# Side-chain swaps in a nanobody directed at an ASCH domain protein

The target was an ASCH domain-containing protein from Oscillatoriophycideae, possibly a single domain of it, with this sequence: MPNNILLLSIKPEYADKILAGKKTVELRRVRTRLEAGDLVLVYVTSPQQILVASLEVERVITENLPQKKKYFWEQVKDKAGITDQDFKQYYQGASLGVAIFFSSINIFDKPIELTTLKKKITDNKSSSKLSLYYRL

The binder was a nanobody (VHH), which began as: DVQLVESGGGLVQAGGSLRLSCAASGFTFRSHHMYWGRQAPGKGREWVSGISDGGDHTAYASSVKGRFTISRDNAKNTLYLQMNNLKPEDTALYYCAKTRISSSRFEFYWGQGTQVTVSS

Structure prediction before any mutation:
């Protein structure tokens, strides 16, 4: 059983990259409680607003920036699905680099609407914690 | 019209090998990432492997990593899955897939599937 579930809100093209192996890591600037064996739910935003897949977390790394920025980039550059320029822009002024690596993908037969998921979570006090993040 | 036609399935003993093919037509194959998925009886569809449009990136489900190899031939518009050291739990209908992405939609387009049955 996962201890934590992250709702990852992404654009359709990044979801496509995840499925194709061009993006096997998600980059963050803040700490996460995710650990190996936890789940990431892939939520395609505007305008569909649907869950299309779940990802199993393989591992998470955290590096202090800017001191370790080059080392951090070397660990993720072939896996993050972004350019060196995008990486530099995303981490401009950041004090942390966090990378969440995925090991497996489960594609949902039927997309799940976010409102349906939120209702089930609100109605069930014993559910695993959900952390909701939007990515713009 | 988009068509994805899988072939190469069959009955094989555990430990054996099969090579699946997917013939693609109706779109510019070399411009699309491609995927294999599978569905075992009574289970949801599982992503198995993906390959980038140029073939330079691949990804695998942990359950098949090291045993399965995805590849593509952009000149022949064909996607492949080499399956080695097959196990009974690999028994499933195997699908070739692409995504269809427009400004407001993310959809999977799946082929018909080819049956793989692994006996013990």
């Amino acid at each position: 059983m996962p201890n934590n579930i992250l709702l990852l809100s992404i654009k359709p093209e990044y979801a496509d990259k995840i499925l194709a192996g061009k993006k096997t890591v998600e980059l963050r600037r803040v700490r996460t409680r995710l650990e190996a064996g936890d789940l990431v739910l892939v939520y395609v935003t505007s305008p569909q607003q649907i869950l299309v897949a779940s990802l199993e977390v393989e591992r998470v790394i955290t590096e202090n920036l800017p001191q370790k920025k080059k080392y951090f980039w070397e660990q993720v550059k072939d896996k993050a699905g972004i350019t060196d320029q995008d990486f530099k822009q995303y981490y401009q002024g950041a004090s942390l680099g966090v990378a969440i690596f995925f090991s497996s993908i489960n594609i949902f037969d039927k997309p799940i609407e976010l409102t349906t998921l939120k209702k089930k979570i609100t109605d069930n006090k014993s559910s695993s914690k959900l952390s909701l993040y939007y990515r713009l | 019209d988009v068509q994805l036609v899988e072939s190469g399935g069959g009955l094989v003993q555990a430990g054996g090998s099969l090579r699946l093919s997917c013939a693609a037509s109706g779109f510019t194959f070399r411009s699309h990432h491609m995927y294999w998925g599978r569905q075992a009886p009574g289970k949801g569809r599982e992503w198995v492997s993906g390959i980038s449009d140029g073939g330079d990136h691949t990804a695998y489900a942990s359950s098949v990593k090291g045993r399965f190899t995805i590849s593509r031939d952009n000149a022949k518009n064909t996607l492949y899955l080499q399956m080695n050291n097959l196990k009974p739990e690999d028994t499933a209908l195997y699908y070739c897939a692409k995504t269809r992405i427009s400004s407001s939609r993310f959809e999977f387009y799946w082929g018909q599937g080819t049956q793989v049955t692994v006996s013990s």

Residues are numbered sequentially along each chain, not by an antibody scheme. The target's site comprised a helical stretch from P12 to A20, the adjoining G21 and K22, hydrophobic strand residues (V44, I50, V52, I105, I107), and loops bearing Q48, D109 and P111. Initially, the binder's CDR1 lay against the helix, CDR2 faced target K22, and CDR3 reached across helix and strands.

Each mutant was compared with the parent sequence, meaning the best design up to that point. All structures and outcomes were predicted by computation, and none was checked in the laboratory.

(1) H57→G with A59→L was predicted to be harmless but brought no gain, so the parent sequence stayed. In CDR2, glycine gave up histidine's packing on target K22, while leucine reached target L19, G21 and I105. Loss and gain may have cancelled.

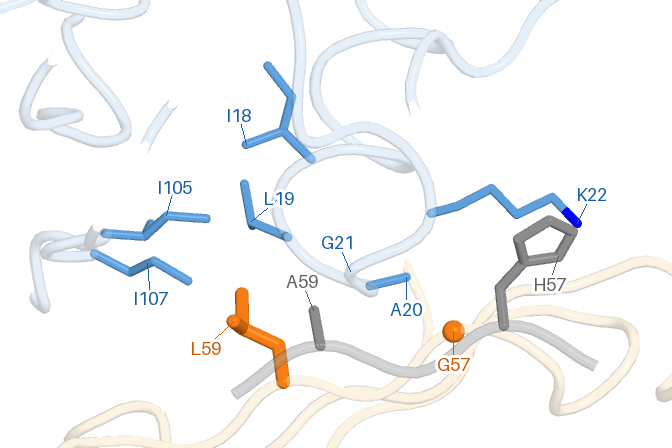
A59→L and H57→G beside target L19, G21, K22 and I105, with old side chains gray, new ones orange and target residues blue. In every panel, a dashed line is a polar contact in that particular model; the discussion ignores those that don't recur across predictions.

(2) H33→N, A59→L and F106→P gave a better predicted binder, which became the parent sequence. Binder N33 hydrogen-bonded to the backbone of target D16, and the leucine lay against target A20, G21 and I105. Proline rested on target Q48 and I50, vacating the phenylalanine's patch, where binder I101 gained contact with target V44. Binder Y35 lost its hydrogen bonds to target D16. No swap could be credited alone.

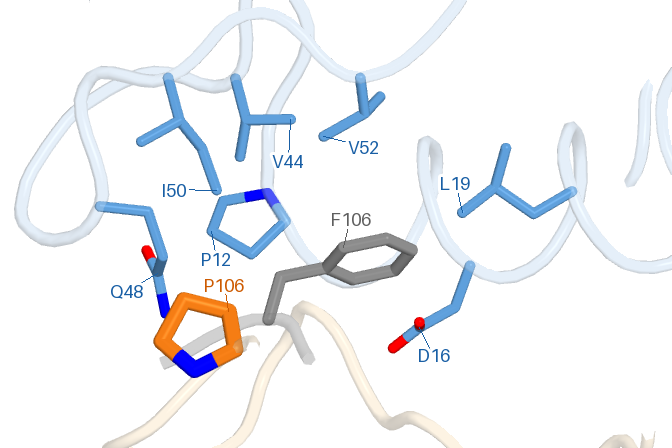
F106→P among target P12, V44, Q48 and I50.

(3) S52→W, D53→W and S103→H came out far behind in the prediction, with no reliable placement on the target. Binder S52 had touched target K22, and D53 had formed a salt bridge with it. Two tryptophans may have crowded the lysine while removing its charge partner.

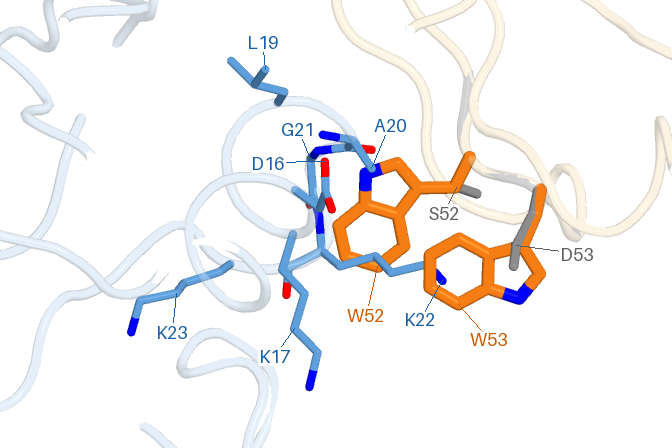
S52→W and D53→W laid onto the earlier pose, near target A20 and K22.

(4) Y35→V, L59→V and P106→L were predicted to be very harmful, leaving the complex uncertain. Binder Y35 had covered target L19 and I107, and the leucine had reached target I105. Shorter valines perhaps failed to span this hydrophobic surface.

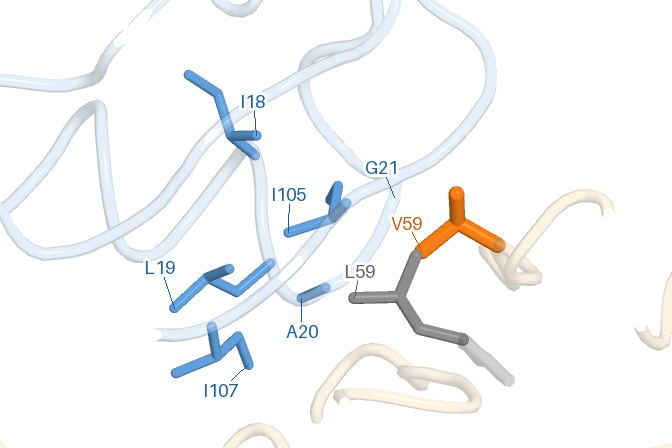
L59→V near target A20, G21 and I105.

(5) The mutant carrying N33→F, Y35→L and I101→V was a much poorer predicted binder and could not be placed with confidence. Phenylalanine cannot reproduce asparagine's side-chain hydrogen bonding, and valine may have underfilled the patch around target A15, L19 and V44.

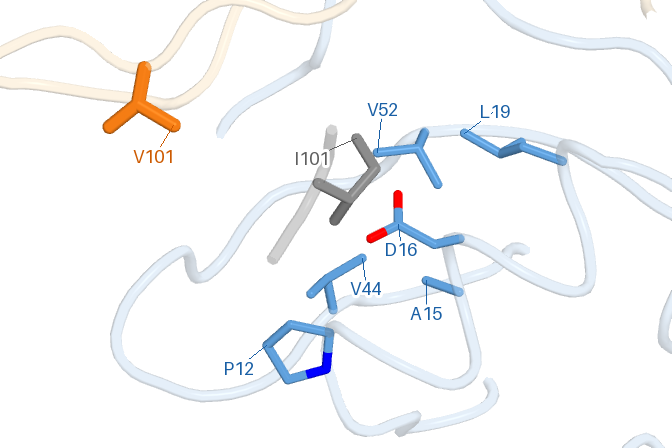
I101→V laid onto the earlier pose, facing target A15, L19 and V44.

(6) With H32→Y and H57→G, the mutant came out ahead in the prediction, and both swaps were kept. Binder position 32 made no lasting contact before or after. Glycine barely reached the target, but binder D56 replaced D53 in the salt bridge to target K22, and binder T58 gained a backbone hydrogen bond with target A20. Glycine's flexibility may have let CDR2 settle differently, although the same swap had brought no net gain in mutant 1.

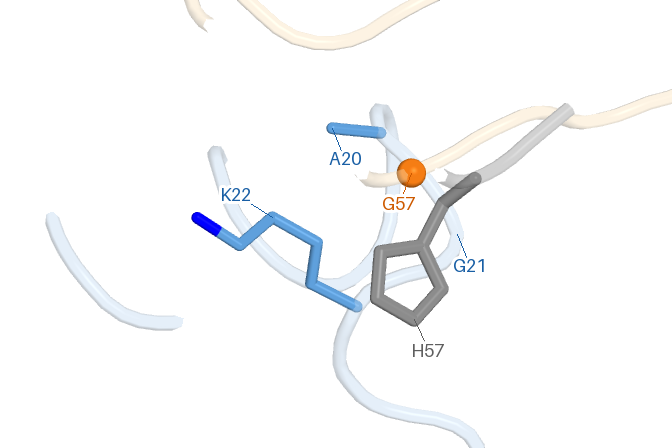
H57→G beside target A20, G21 and K22.

(7) N33→A with S103→N was predicted to be strongly harmful, and no dependable complex emerged. Alanine lacks the amide that had bonded to the backbone of target D16, a plausible cause. Binder S103 had held target Q48 through its backbone, so any effect there was presumably indirect.

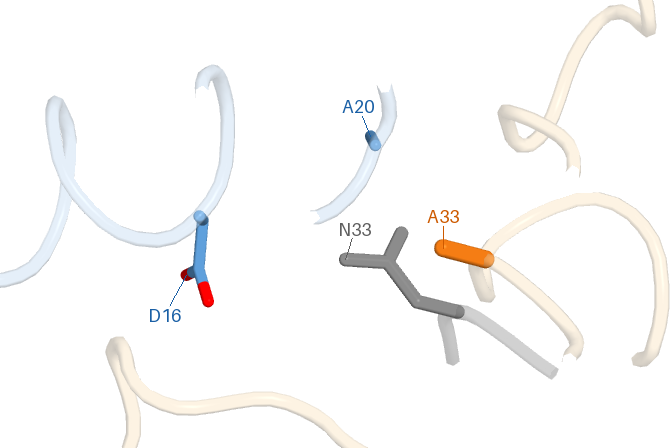
N33→A beside target D16 and A20.

(8) S52→R, G57→D and I101→E produced a far poorer predicted binder of uncertain orientation. Glutamate probably brought charge into the isoleucine's nonpolar seat on target A15, L19 and V44, while arginine may have repelled target K22.

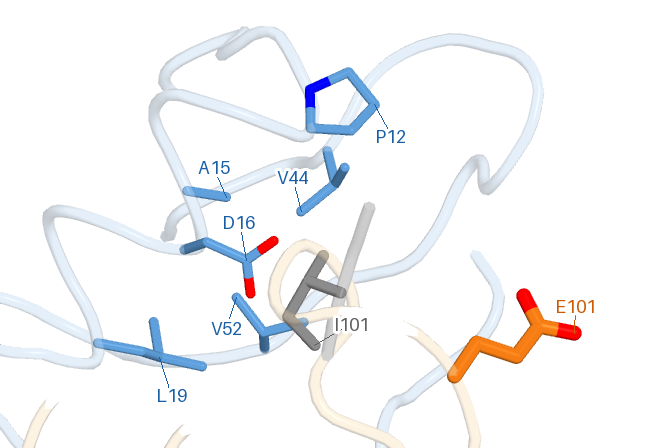
I101→E laid onto the earlier pose, near target A15, D16, L19 and V44.

(9) The pair D56→G and S102→D fell far behind in the prediction, without a trustworthy pose. The first swap removed the carboxylate paired with target K22. The second replaced a serine hydrogen-bonded to target D16, likely setting two negative charges together.

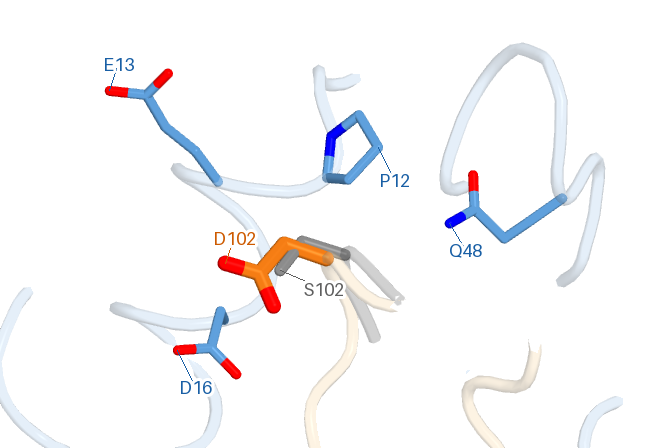
S102→D near target P12, E13 and D16.

(10) L59→A and R105→S were together predicted to be very harmful. Alanine only grazed target A20 and G21, losing the leucine's contacts with target L19 and I105, and binder Y35 lost its hydrogen bond to the backbone of target L19. Binder position 105 had no steady contact either way, which suggested the leucine was the greater loss.

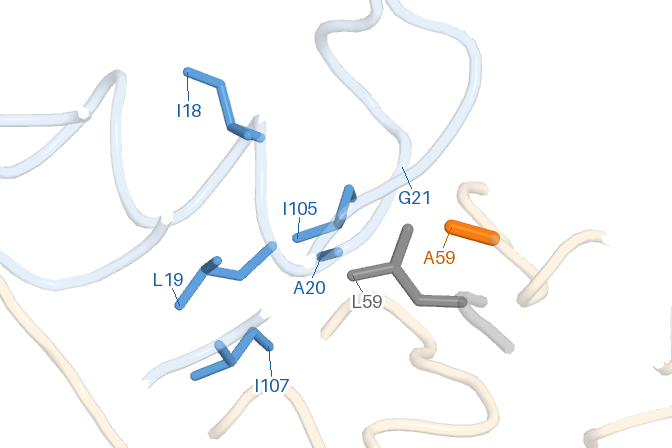
L59→A facing target L19, A20, G21 and I105.

(11) Combining S52→F with T58→Y made a much poorer predicted binder, whose position was unresolved. The small original residues had sat against target K22 and A20, respectively. Aromatic rings may have prevented the close approach needed for backbone hydrogen bonding.

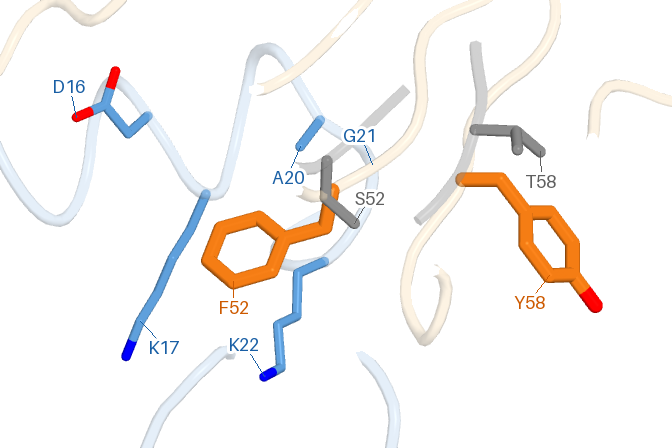
S52→F and T58→Y near target A20, G21 and K22.

(12) R30→S with T99→L was predicted to be helpful, and both entered the parent sequence. Binder position 30 remained without stable contact, the new leucine merely brushed target L19, and binder I101 gained packing on target V52. These small changes did not clearly explain the improvement.

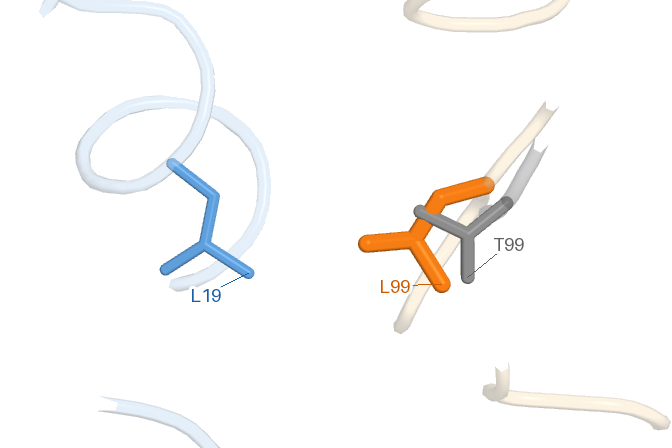
T99→L beside target L19.

(13) The mutant with L59→A, P106→L and E107→D came out far behind in the prediction and lacked a credible pose. Besides shortening the side chain that reached target I105, the swaps may have disturbed CDR3, where proline had met target Q48 and I50, and glutamate had met target P111.

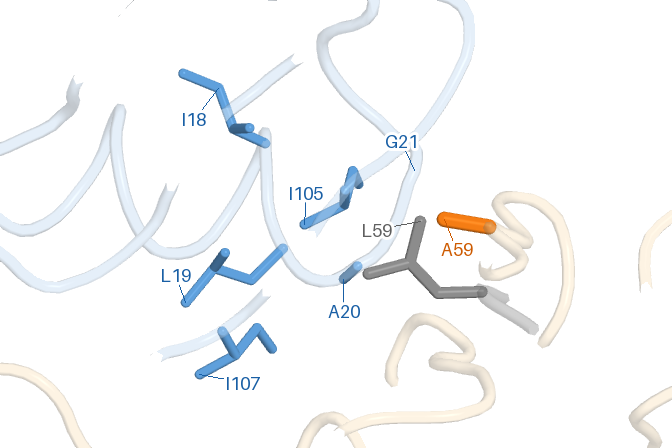
L59→A near target L19, I105 and I107.

(14) Two reversions, L59→A and L99→T, yielded a far poorer predicted binder. Alanine again lost target L19 and I105, and binder Y35 again lost its hydrogen bond. Binder position 99 hardly touched the target in either form, so the contacts pointed toward position 59 without isolating it.

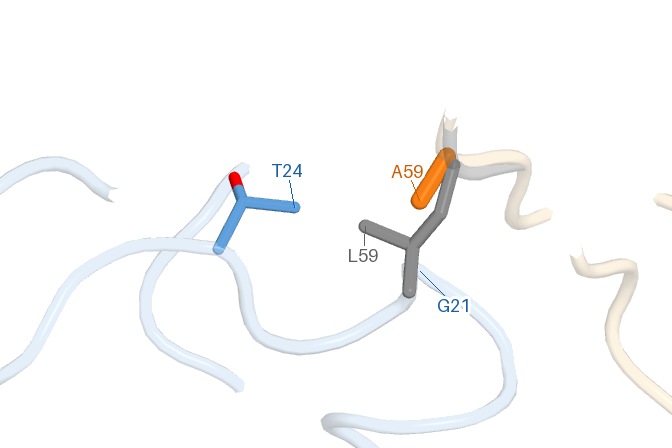
L59→A near target G21 and T24, with the old binder laid onto the new pose.

(15) S52→G with I101→D was predicted to be severely harmful, giving no convincing complex. The isoleucine had packed against target P12, A15, D16, L19, V44 and V52. Burying aspartate there, beside another acid, was probably costly, and glycine may have loosened contact with target K22.

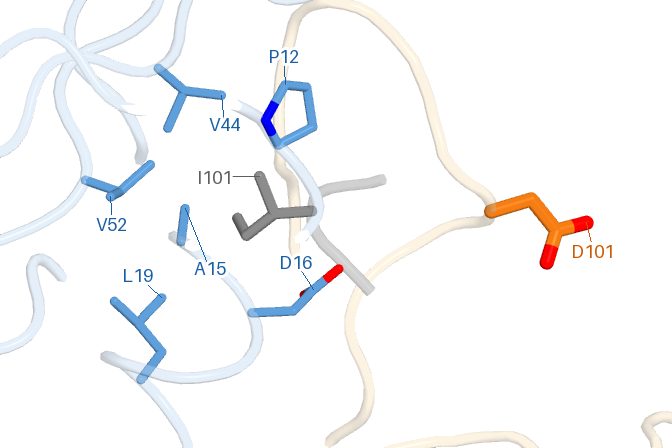
I101→D laid onto the earlier pose, among target D16, L19, V44 and V52.

(16) L59→Y, R100→K and E107→L left the mutant far behind in the prediction. Tyrosine hydrogen-bonded to the backbone of target I105 but abandoned target L19, A20 and G21. Lysine, like arginine, only skimmed target D16. Binder position 107 lost target P111, and binder R45 lost its salt bridge to target D109. The new bond apparently could not compensate.

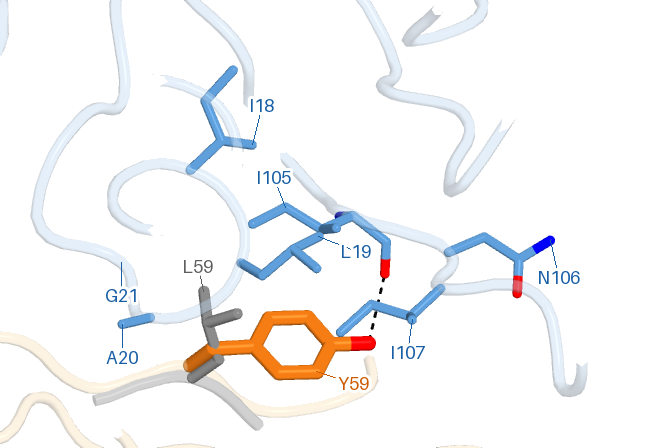
L59→Y beside target L19, G21 and I105.

(17) G57→H, L99→G and P106→F gave a poorer predicted binder. Histidine regained target G21 and K22, glycine made no steady contact, and phenylalanine lay on target I50, V52 and P111. Binder N33, however, lost its hydrogen bond, and binder S52 and D56 stopped packing on target K22. These losses may have outweighed the gains, which included a restored salt bridge from binder D53.

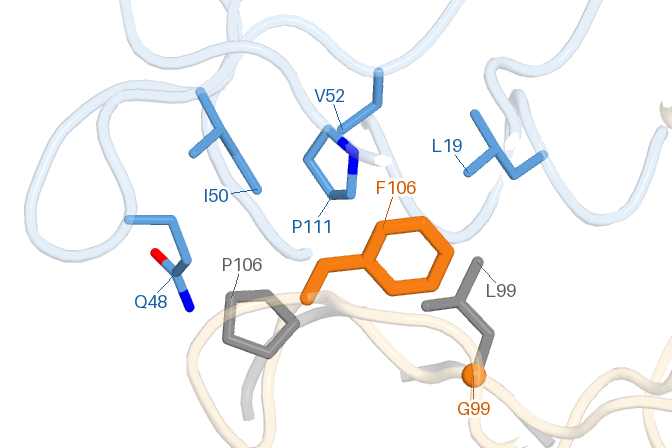
P106→F and L99→G near target L19, I50, V52 and P111.

The best design was mutant 12, a far better predicted binder than the start, with a confidently modelled interface. It carried R30→S, H32→Y, H33→N, H57→G, A59→L, T99→L and F106→P.

Its sequence was: DVQLVESGGGLVQAGGSLRLSCAASGFTFSSYNMYWGRQAPGKGREWVSGISDGGDGTLYASSVKGRFTISRDNAKNTLYLQMNNLKPEDTALYYCAKLRISSSRPEFYWGQGTQVTVSS

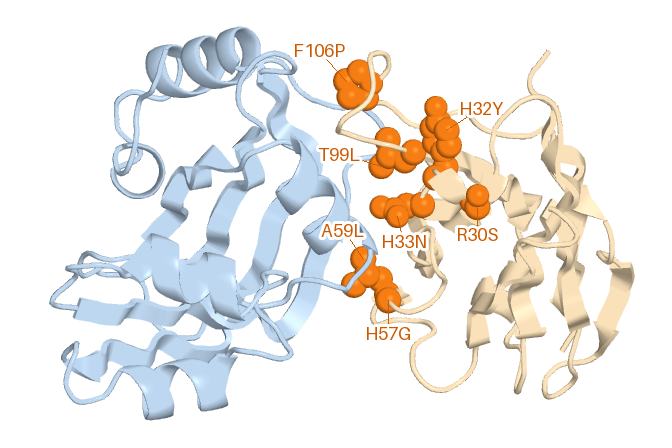
The final complex, with the target pale blue, the binder pale orange and side chains that differ from the start as orange spheres.

Because swaps always came in groups, preferences at single positions remained inferences. The predictions favored two aliphatic anchors on the binder: I101 between the target's helix and its V44 and V52, and L59 spanning target L19 to G21 and I105. Binder Y35, W47 and F108 supplied aromatic packing around target I107, and binder P106 sat on target Q48 and I50.

Around this core, they favored small polar binder residues, N33 and S102, for target D16, and complementary charges, with binder D56 facing target K22 and binder R45 facing target D109. The backbones of binder T58 and S103 bonded to target A20 and Q48, respectively. The binder changes to avoid, on these predictions, were acids at 101 or 102, bulky residues at 52 or 58, smaller side chains at 35, and either shorter or aromatic replacements for L59.